The target is gamma-glutamylcyclotransferase from Agaricomycetes.

Target sequence: MTIDAIPHPTLYFGYGSNLWIDQMNRRCPESKLVGIGLLKDWKWSINRRGYANIIPSPDDIVYGLVYELSPSDEASLDRSEGAPVIYAKQNHPIAFTPLAVHTHHNHPDAQAPEASSPGSESNSTTAKEMLVYVDIKRTKPGPPKEEYIYRINKGIVDGVKSGIPMAYFDKYFRQSIPPLPEVADEPEVKDPFDPQLYYVEA

Starting minibinder sequence: MDFGEYGLSEKEVFDLFLIALFESDNYPEAKAEYIEEVLRQAGLEGSEEAYRFLASLFNEYFRDYMADGVEISAV

Computed backbone of the complex, before any changes:
């Protein structure tokens, strides 16, 4: 007889197209964006399938958005990622910075100011174990899928609005992901897994 | 038709479906290639009946996997 762990939400580190919050909301309707993650000694790249991946790389970094997932959200995300067949699920300690939600940044969601400081107020980040999806089989770099360029650019906007430095995206993303043109529509960018696009009887 | 009789578990067939779905640039074309490879391994190369059965199964998997407009994409 085992003692069940007390259920608490899974922390998920999204470093690719799930930086696009609208996409994440569609995939994981119960998820909550809770902050920014920084994974040290890993490097972001587009792999040979044309999608984001991360691999161990000393002195490199990966920023991402951190979401709390319900169990049903995690199941849905596993489907989106083709886990465990396509992306492997891993857990990594990741530096977590909570969102600055309508409070001054010098007050991380703390109790009202007792002049006595909780000793942790000077430390606005903590390392937390987070769920990460990693493709351990397709690690060689390659060009991005055209439809993915659109989704990643949407994610860059949301990442910057959430507090990820633009310089991070300039350094790591823009080598592979050109900015979107200022065209009003999206004529040629397609989700490769759109059911209407791929439902065909044999 | 149950592909277990030909040495392939339902899990193995589903995993091949996922590989075809996620790794291809053109799923309808990749679907045919993966189905043909399954048939080849099972000793059923050229069987139209087995092909149709497996194609119907992949269509069923696709419909169920992609239900309700779930966006499926890498990371």
């Amino acid at each position: 007889m085992t003692i069940d762990a007390i259920p608490h939400p899974t922390l998920y580190f999204g470093y690719g197209s799930n930086l696009w919050i609208d996409q994440m909301n569609r995939r994981c309707p119960e998820s909550k964006l809770v902050g920014i993650g920084l994974l040290k000694d890993w490097k972001w790249s587009i792999n040979r399938r044309g999608y984001a991946n991360i691999i161990p790389s000393p002195d490199d970094i990966v920023y991402g958005l951190v979401y709390e997932l319900s169990p049903s959200d995690e199941a849905s995300l596993d489907r989106s990622e083709g886990a465990p067949v396509i992306y492997a699920k891993q857990n990594h300690p990741i530096a977590f910075t909570p969102l600055a939600v309508h409070t001054h940044h010098n007050h991380p969601d703390a109790q009202a100011p007792e002049a006595s400081s909780p000793g942790s107020e000077s430390n606005s980040t903590t390392a937390k174990e987070m769920l990460v999806y990693v493709d351990i089989k397709r690690t060689k770099p390659g060009p991005p899928k055209e439809e993915y360029i659109y989704r990643i650019n949407k994610g860059i906007v949301d990442g910057v609005k959430s507090g990820i430095p633009m310089a991070y995206f300039d350094k790591y993303f823009r080598q592979s992901i050109p900015p979107l043109p200022e065209v009003a529509d999206e004529p040629e960018v397609k989700d490769p897994f759109d059911p209407q696009l791929y439902y065909v009887e044999a | 038709m149950d592909f277990g009789e030909y040495g392939l578990s339902e899990k193995e067939v589903f995993d091949l479906f996922l590989i075809a779905l996620f790794e291809s640039d053109n799923y309808p074309e990749a679907k045919a290639e993966y189905i043909e490879e399954v048939l080849r391994q099972a000793g059923l190369e050229g069987s139209e009946e087995a092909y149709r059965f497996l194609a119907s199964l992949f269509n069923e998997y696709f419909r169920d996997y992609m239900a309700d407009g779930v966006e499926i994409s890498a990371v």

Every verdict on binding here is computed from predicted structures, with nothing measured.

The first variant combines P28R and E60R, and the predicted outcome is a large improvement in target engagement. The binder's Pro28, in helix 2, rested against target Val200, whereas neither Arg28 nor Arg60, in helix 3, holds a steady target contact. Elsewhere, binder Tyr27 gains a backbone hydrogen bond with target Pro192, binder Phe62 meets target Phe193, and binder Ala55 leaves target Ala202. The gain may come from reseating the helices, though neither mutation can be credited alone. Both are carried forward.

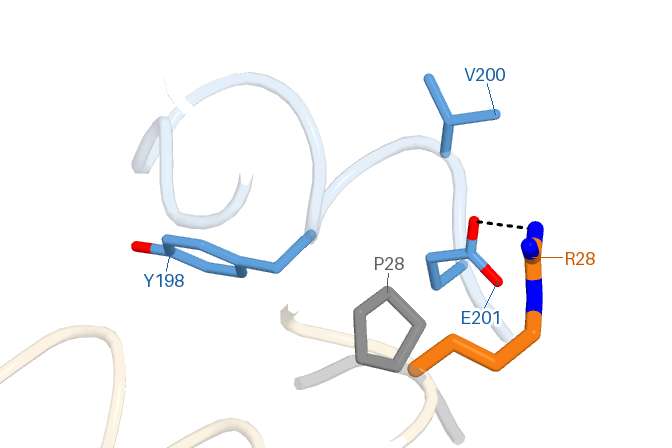
P28R near target Tyr198, Val200 and Glu201, with the old side chain gray, the new one orange and target residues blue. In every panel, a dashed line is a polar contact in that particular model; only those that persist from model to model count as bonds in the text.

If we introduce L21G and E71A, we see far looser predicted binding than with the best design so far. Binder Leu21, in helix 1, lay against target Phe193, while the binder's loop residue Glu71 formed a salt bridge with target Arg27. The variant cannot be placed reliably on the target, perhaps because glycine removes hydrophobic surface and weakens the helix while alanine erases the charge pair.

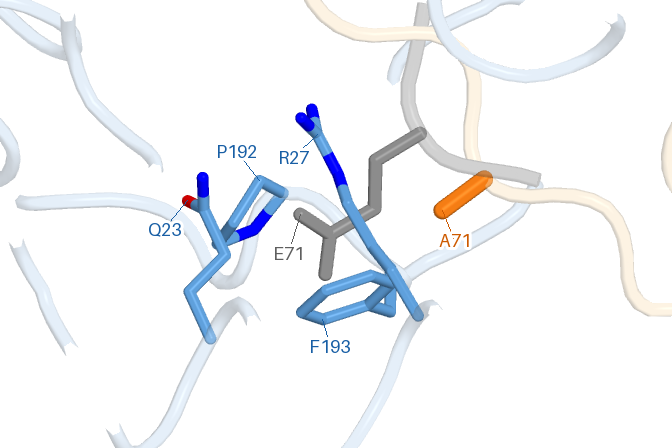
E71A with target Gln23, Arg27, Pro192 and Phe193.

Consider L18E with F62Y, which is expected to worsen binding greatly. Binder Leu18 touched target Val85, and binder Phe62 nestled among target Phe193, Pro195 and Tyr198. No trustworthy complex emerges to show new contacts, but both mutations bring polar groups to largely nonpolar patches, where shedding water is probably costly.

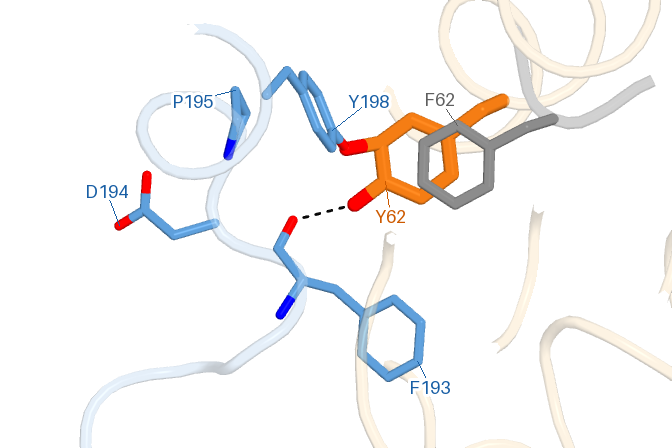
F62Y with target Phe193, Asp194, Pro195 and Tyr198.

Modelled with the target, the I72F and V75A variant appears to be a much weaker binder. In the binder's tail, Ile72 contacted target Phe193, and Val75 fitted among target Tyr15, Ala52, Glu81 and Tyr87. The new binding mode is uncertain; alanine may underfill that pocket, and phenylalanine may crowd its site.

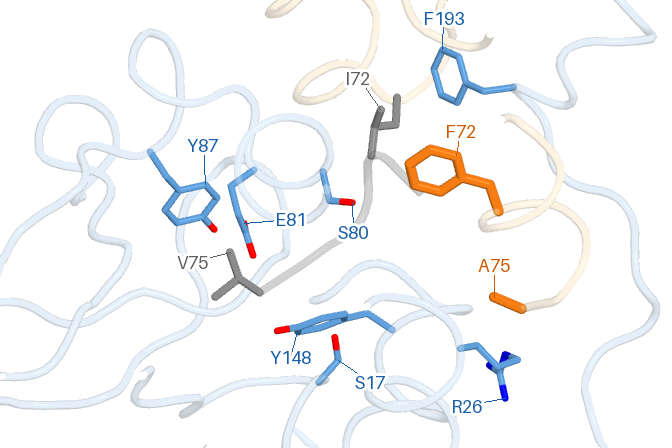
V75A and I72F, laid onto the earlier design's pose, with target Ser17, Glu81, Tyr87 and Phe193.

The F22E and Y27L mutant is predicted to bind far less avidly than the best design so far. Binder Phe22, in helix 1, covered target Ser80, Glu81, Gly82 and Ile86, and binder Tyr27 leaned on target Tyr198. With no dependable placement, we can only infer that losing the rings costs packing and that Glu22 may be repelled by target Glu81.

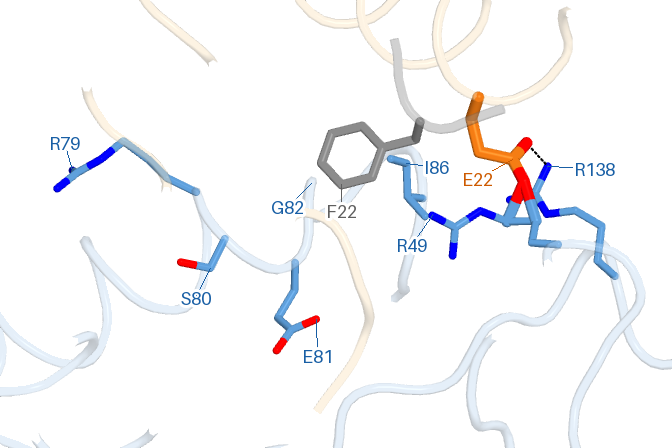
F22E with target Arg49, Ser80, Glu81, Gly82 and Ile86.

For D25W with M66N, the computed classification is strongly affinity-reducing. The binder's loop residue Asp25 paired with target Lys145, while its Met66, in helix 3, had no lasting target contact. Tryptophan cannot keep that salt bridge, a plausible cause, although the variant's position is unresolved.

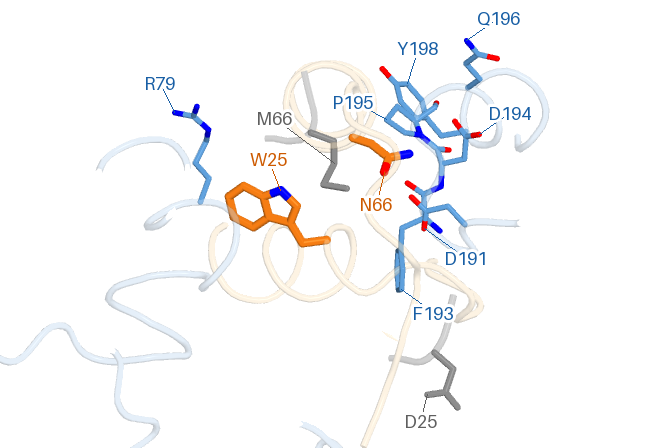
D25W and M66N, overlaid on the earlier pose, with target Arg79, Asp191, Phe193 and Tyr198.

The predicted outcome of S73E with A74W is a large loss of engagement. Binder Ser73 hydrogen-bonded to target Arg151, and binder Ala74 just grazed target residues including Ser17, Glu81 and Tyr148. Now Glu73 makes a backbone hydrogen bond with target Ser80, and Trp74 lies against target Arg151. New contacts need not mean a better fit: this stretch of the tail probably has room only for small side chains.

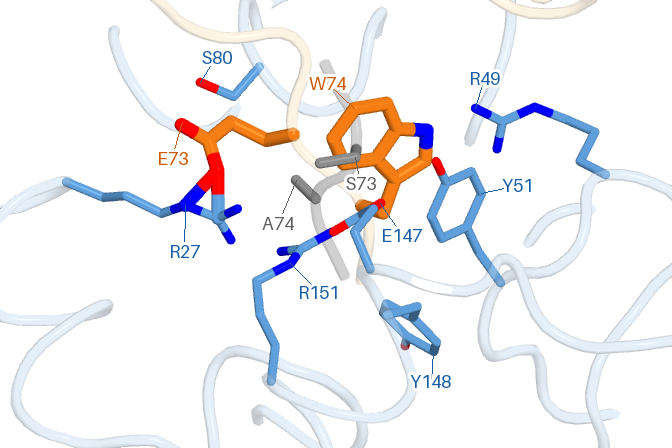
A74W and S73E with target Arg27, Tyr51, Ser80, Tyr148 and Arg151.

If we introduce L18F and Y27E, modelled binding becomes much looser, with no convincing arrangement on the target. Phenylalanine may be too bulky where binder Leu18 met target Val85, and glutamate cannot reproduce the aromatic contact of binder Tyr27 with target Tyr198.

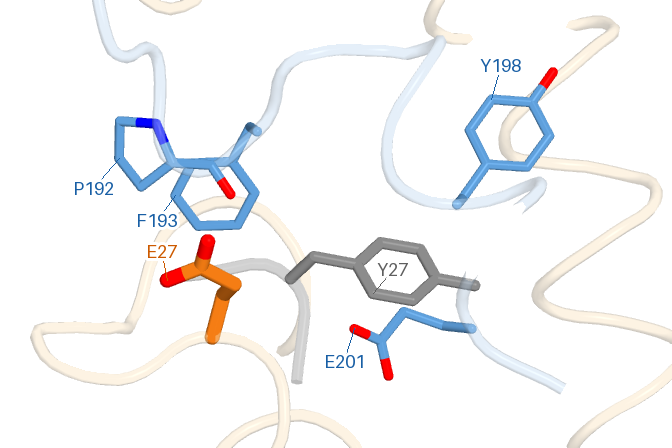
Y27E, overlaid on the earlier pose, with target Pro192, Phe193, Tyr198 and Glu201.

Consider F22D with V70E, which is predicted to worsen binding sharply. An acid again replaces the binder's ring beside target Glu81, and the tail loses Val70, which sat against target Arg79 and Ser80. The complex is too uncertain to inspect, but trading nonpolar contact for charge could hurt at either site.

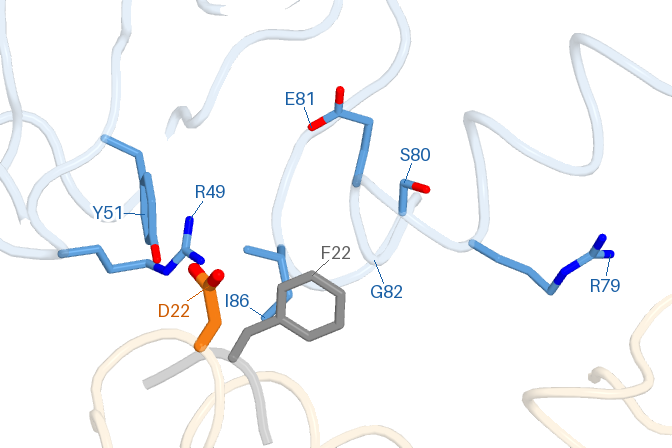
F22D, overlaid on the earlier pose, with target Arg49, Ser80, Glu81 and Ile86.

The L21W and D25F variant, as modelled, seems a far weaker binder and finds no reliable seat. Tryptophan may overfill the space binder Leu21 occupied beside target Phe193, and Phe25 gives up the charge that paired with target Lys145.

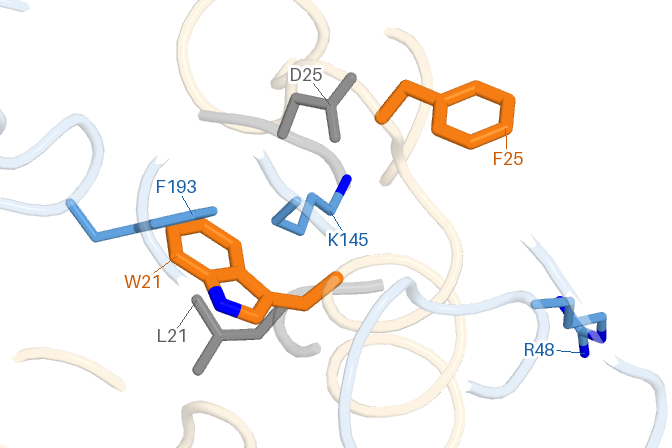
D25F and L21W, overlaid on the earlier pose, with target Arg48, Lys145 and Phe193.

The N26S and E71Q mutant is expected to bind much less avidly than the best design so far. The binder's loop residue Asn26 touched target Pro192, which the shorter serine may miss. Gln71 keeps glutamate's shape but lacks the charge for a salt bridge with target Arg27. Either could matter, and the variant's placement remains in doubt.

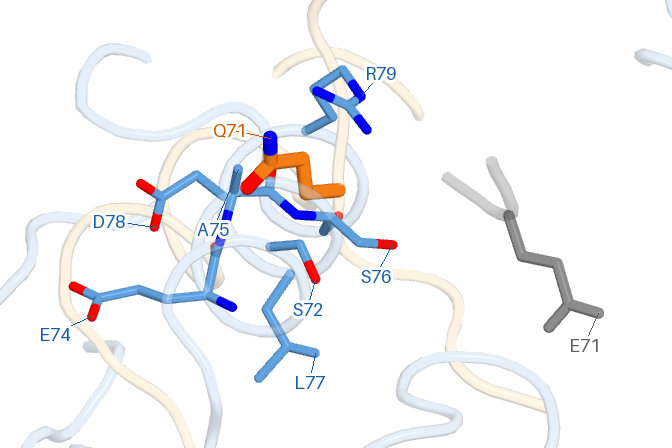
E71Q, overlaid on the earlier pose, with target Ser76, Asp78 and Arg79.

I19E with Y27F is classed by the prediction as strongly affinity-reducing. Binder position 19, in helix 1, trades nonpolar contact with target Val85 for a salt bridge with target Lys137. Binder Phe27 meets target Val200 instead of Pro192 and Tyr198. Despite gains elsewhere, binder Leu21 and Phe62 both lose target Phe193, suggesting that the new salt bridge does not repay the disturbed packing.

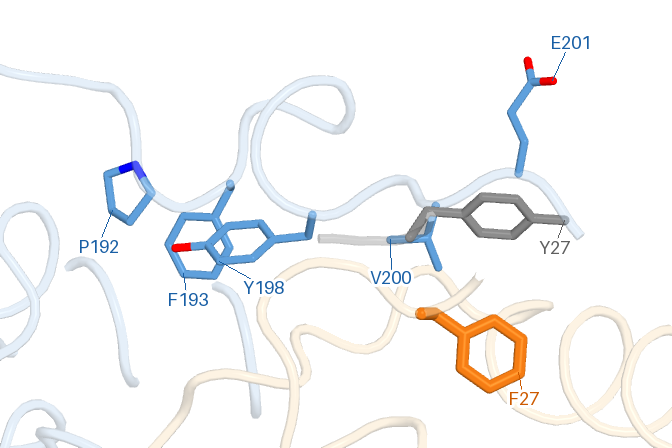
Y27F with target Pro192, Phe193, Tyr198 and Val200.

The predicted outcome of Y34F with I72L is an improvement in engagement. Binder position 34, in helix 2, has no steady target contact before or after. Leu72 keeps isoleucine's contact with target Phe193 and adds a hydrogen bond from its backbone to target Arg151. Binder Glu71 gains a salt bridge with target Arg26, and the backbone of binder Ala74 bonds to target Glu81. Leucine branches farther from the backbone and may let the tail settle, though Y34F could also contribute. Both are carried forward.

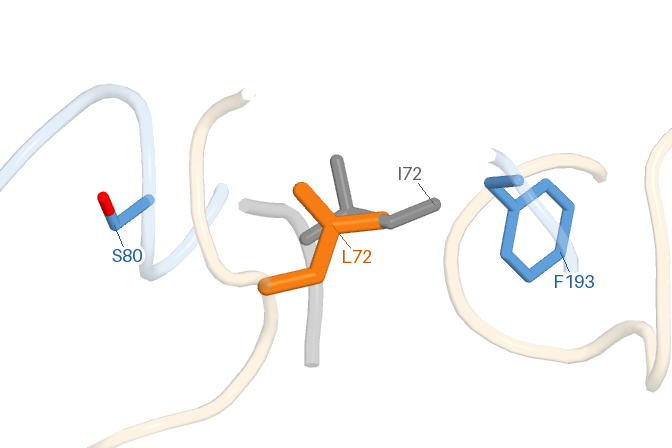
I72L with target Ser80 and Phe193.

If we add V70I and E71K, we see far looser predicted binding. Binder Ile70 keeps valine's contact with target Ser80 and also touches Arg79. Binder Lys71 lies by target Asp191, abandoning glutamate's contacts with target Gln23, Arg26 and Ser80, and binder Ser73 and Ala74 lose backbone hydrogen bonds. Reversing the charge near a target arginine plausibly unsettles the tail.

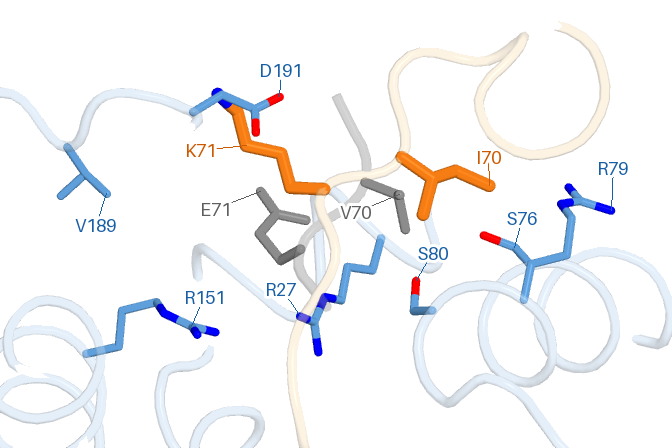
E71K and V70I with target Arg27, Arg79, Ser80 and Asp191.

The R28P and L72I variant restores two starting residues and, as modelled, seems a much weaker binder than the best design so far. Binder Pro28 only brushes target Val200, and binder Ile72 meets target Tyr198 instead of Phe193 and Arg151. Binder Leu21 and Phe62 also lose target Phe193. Since E60R and Y34F remain, Arg28, Leu72 or both appear to matter.

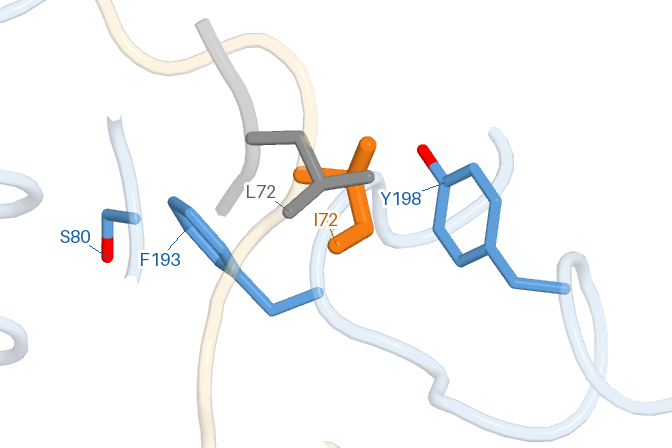
L72I with target Ser80, Phe193 and Tyr198.

The best design overall carries P28R, Y34F, E60R and I72L. Its interface is confidently modelled, and it is predicted to bind far better than the starting design.

Final sequence: MDFGEYGLSEKEVFDLFLIALFESDNYREAKAEFIEEVLRQAGLEGSEEAYRFLASLFNRYFRDYMADGVELSAV

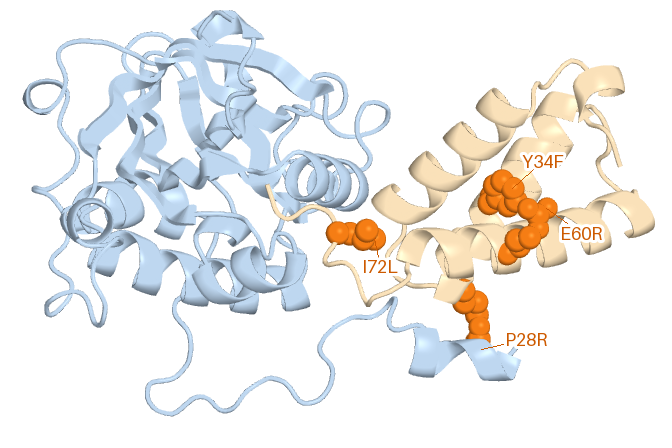
The final complex, with the target pale blue, the binder pale orange and the side chains changed by P28R, Y34F, E60R and I72L as orange spheres.

The predictions favor a binder that grips this target with both its helices and its tail, although paired mutations leave each position's share uncertain. On the helices, they favor aliphatic Leu18 and Ile19 against target Val85, aromatic Phe22 against target Gly82 and Ile86, Leu21 and Phe62 around target Phe193, and Tyr27 beside target Tyr198. Binder acids belong opposite basic partners: Glu23 with target Arg48 and Arg138, Asp25 with target Lys145, and Glu71 with target Arg26.

In the binder's tail, they favor leucine at 72, small residues at 73 and 74, and valine at 75 against target Tyr15 and Tyr87, with the backbone free to form hydrogen bonds. Arg28 is worth keeping despite having no steady target contact. The predictions argue against placing acids on the nonpolar contacts, removing the charge at binder position 25 or 71, and forcing large rings where smaller side chains already fit.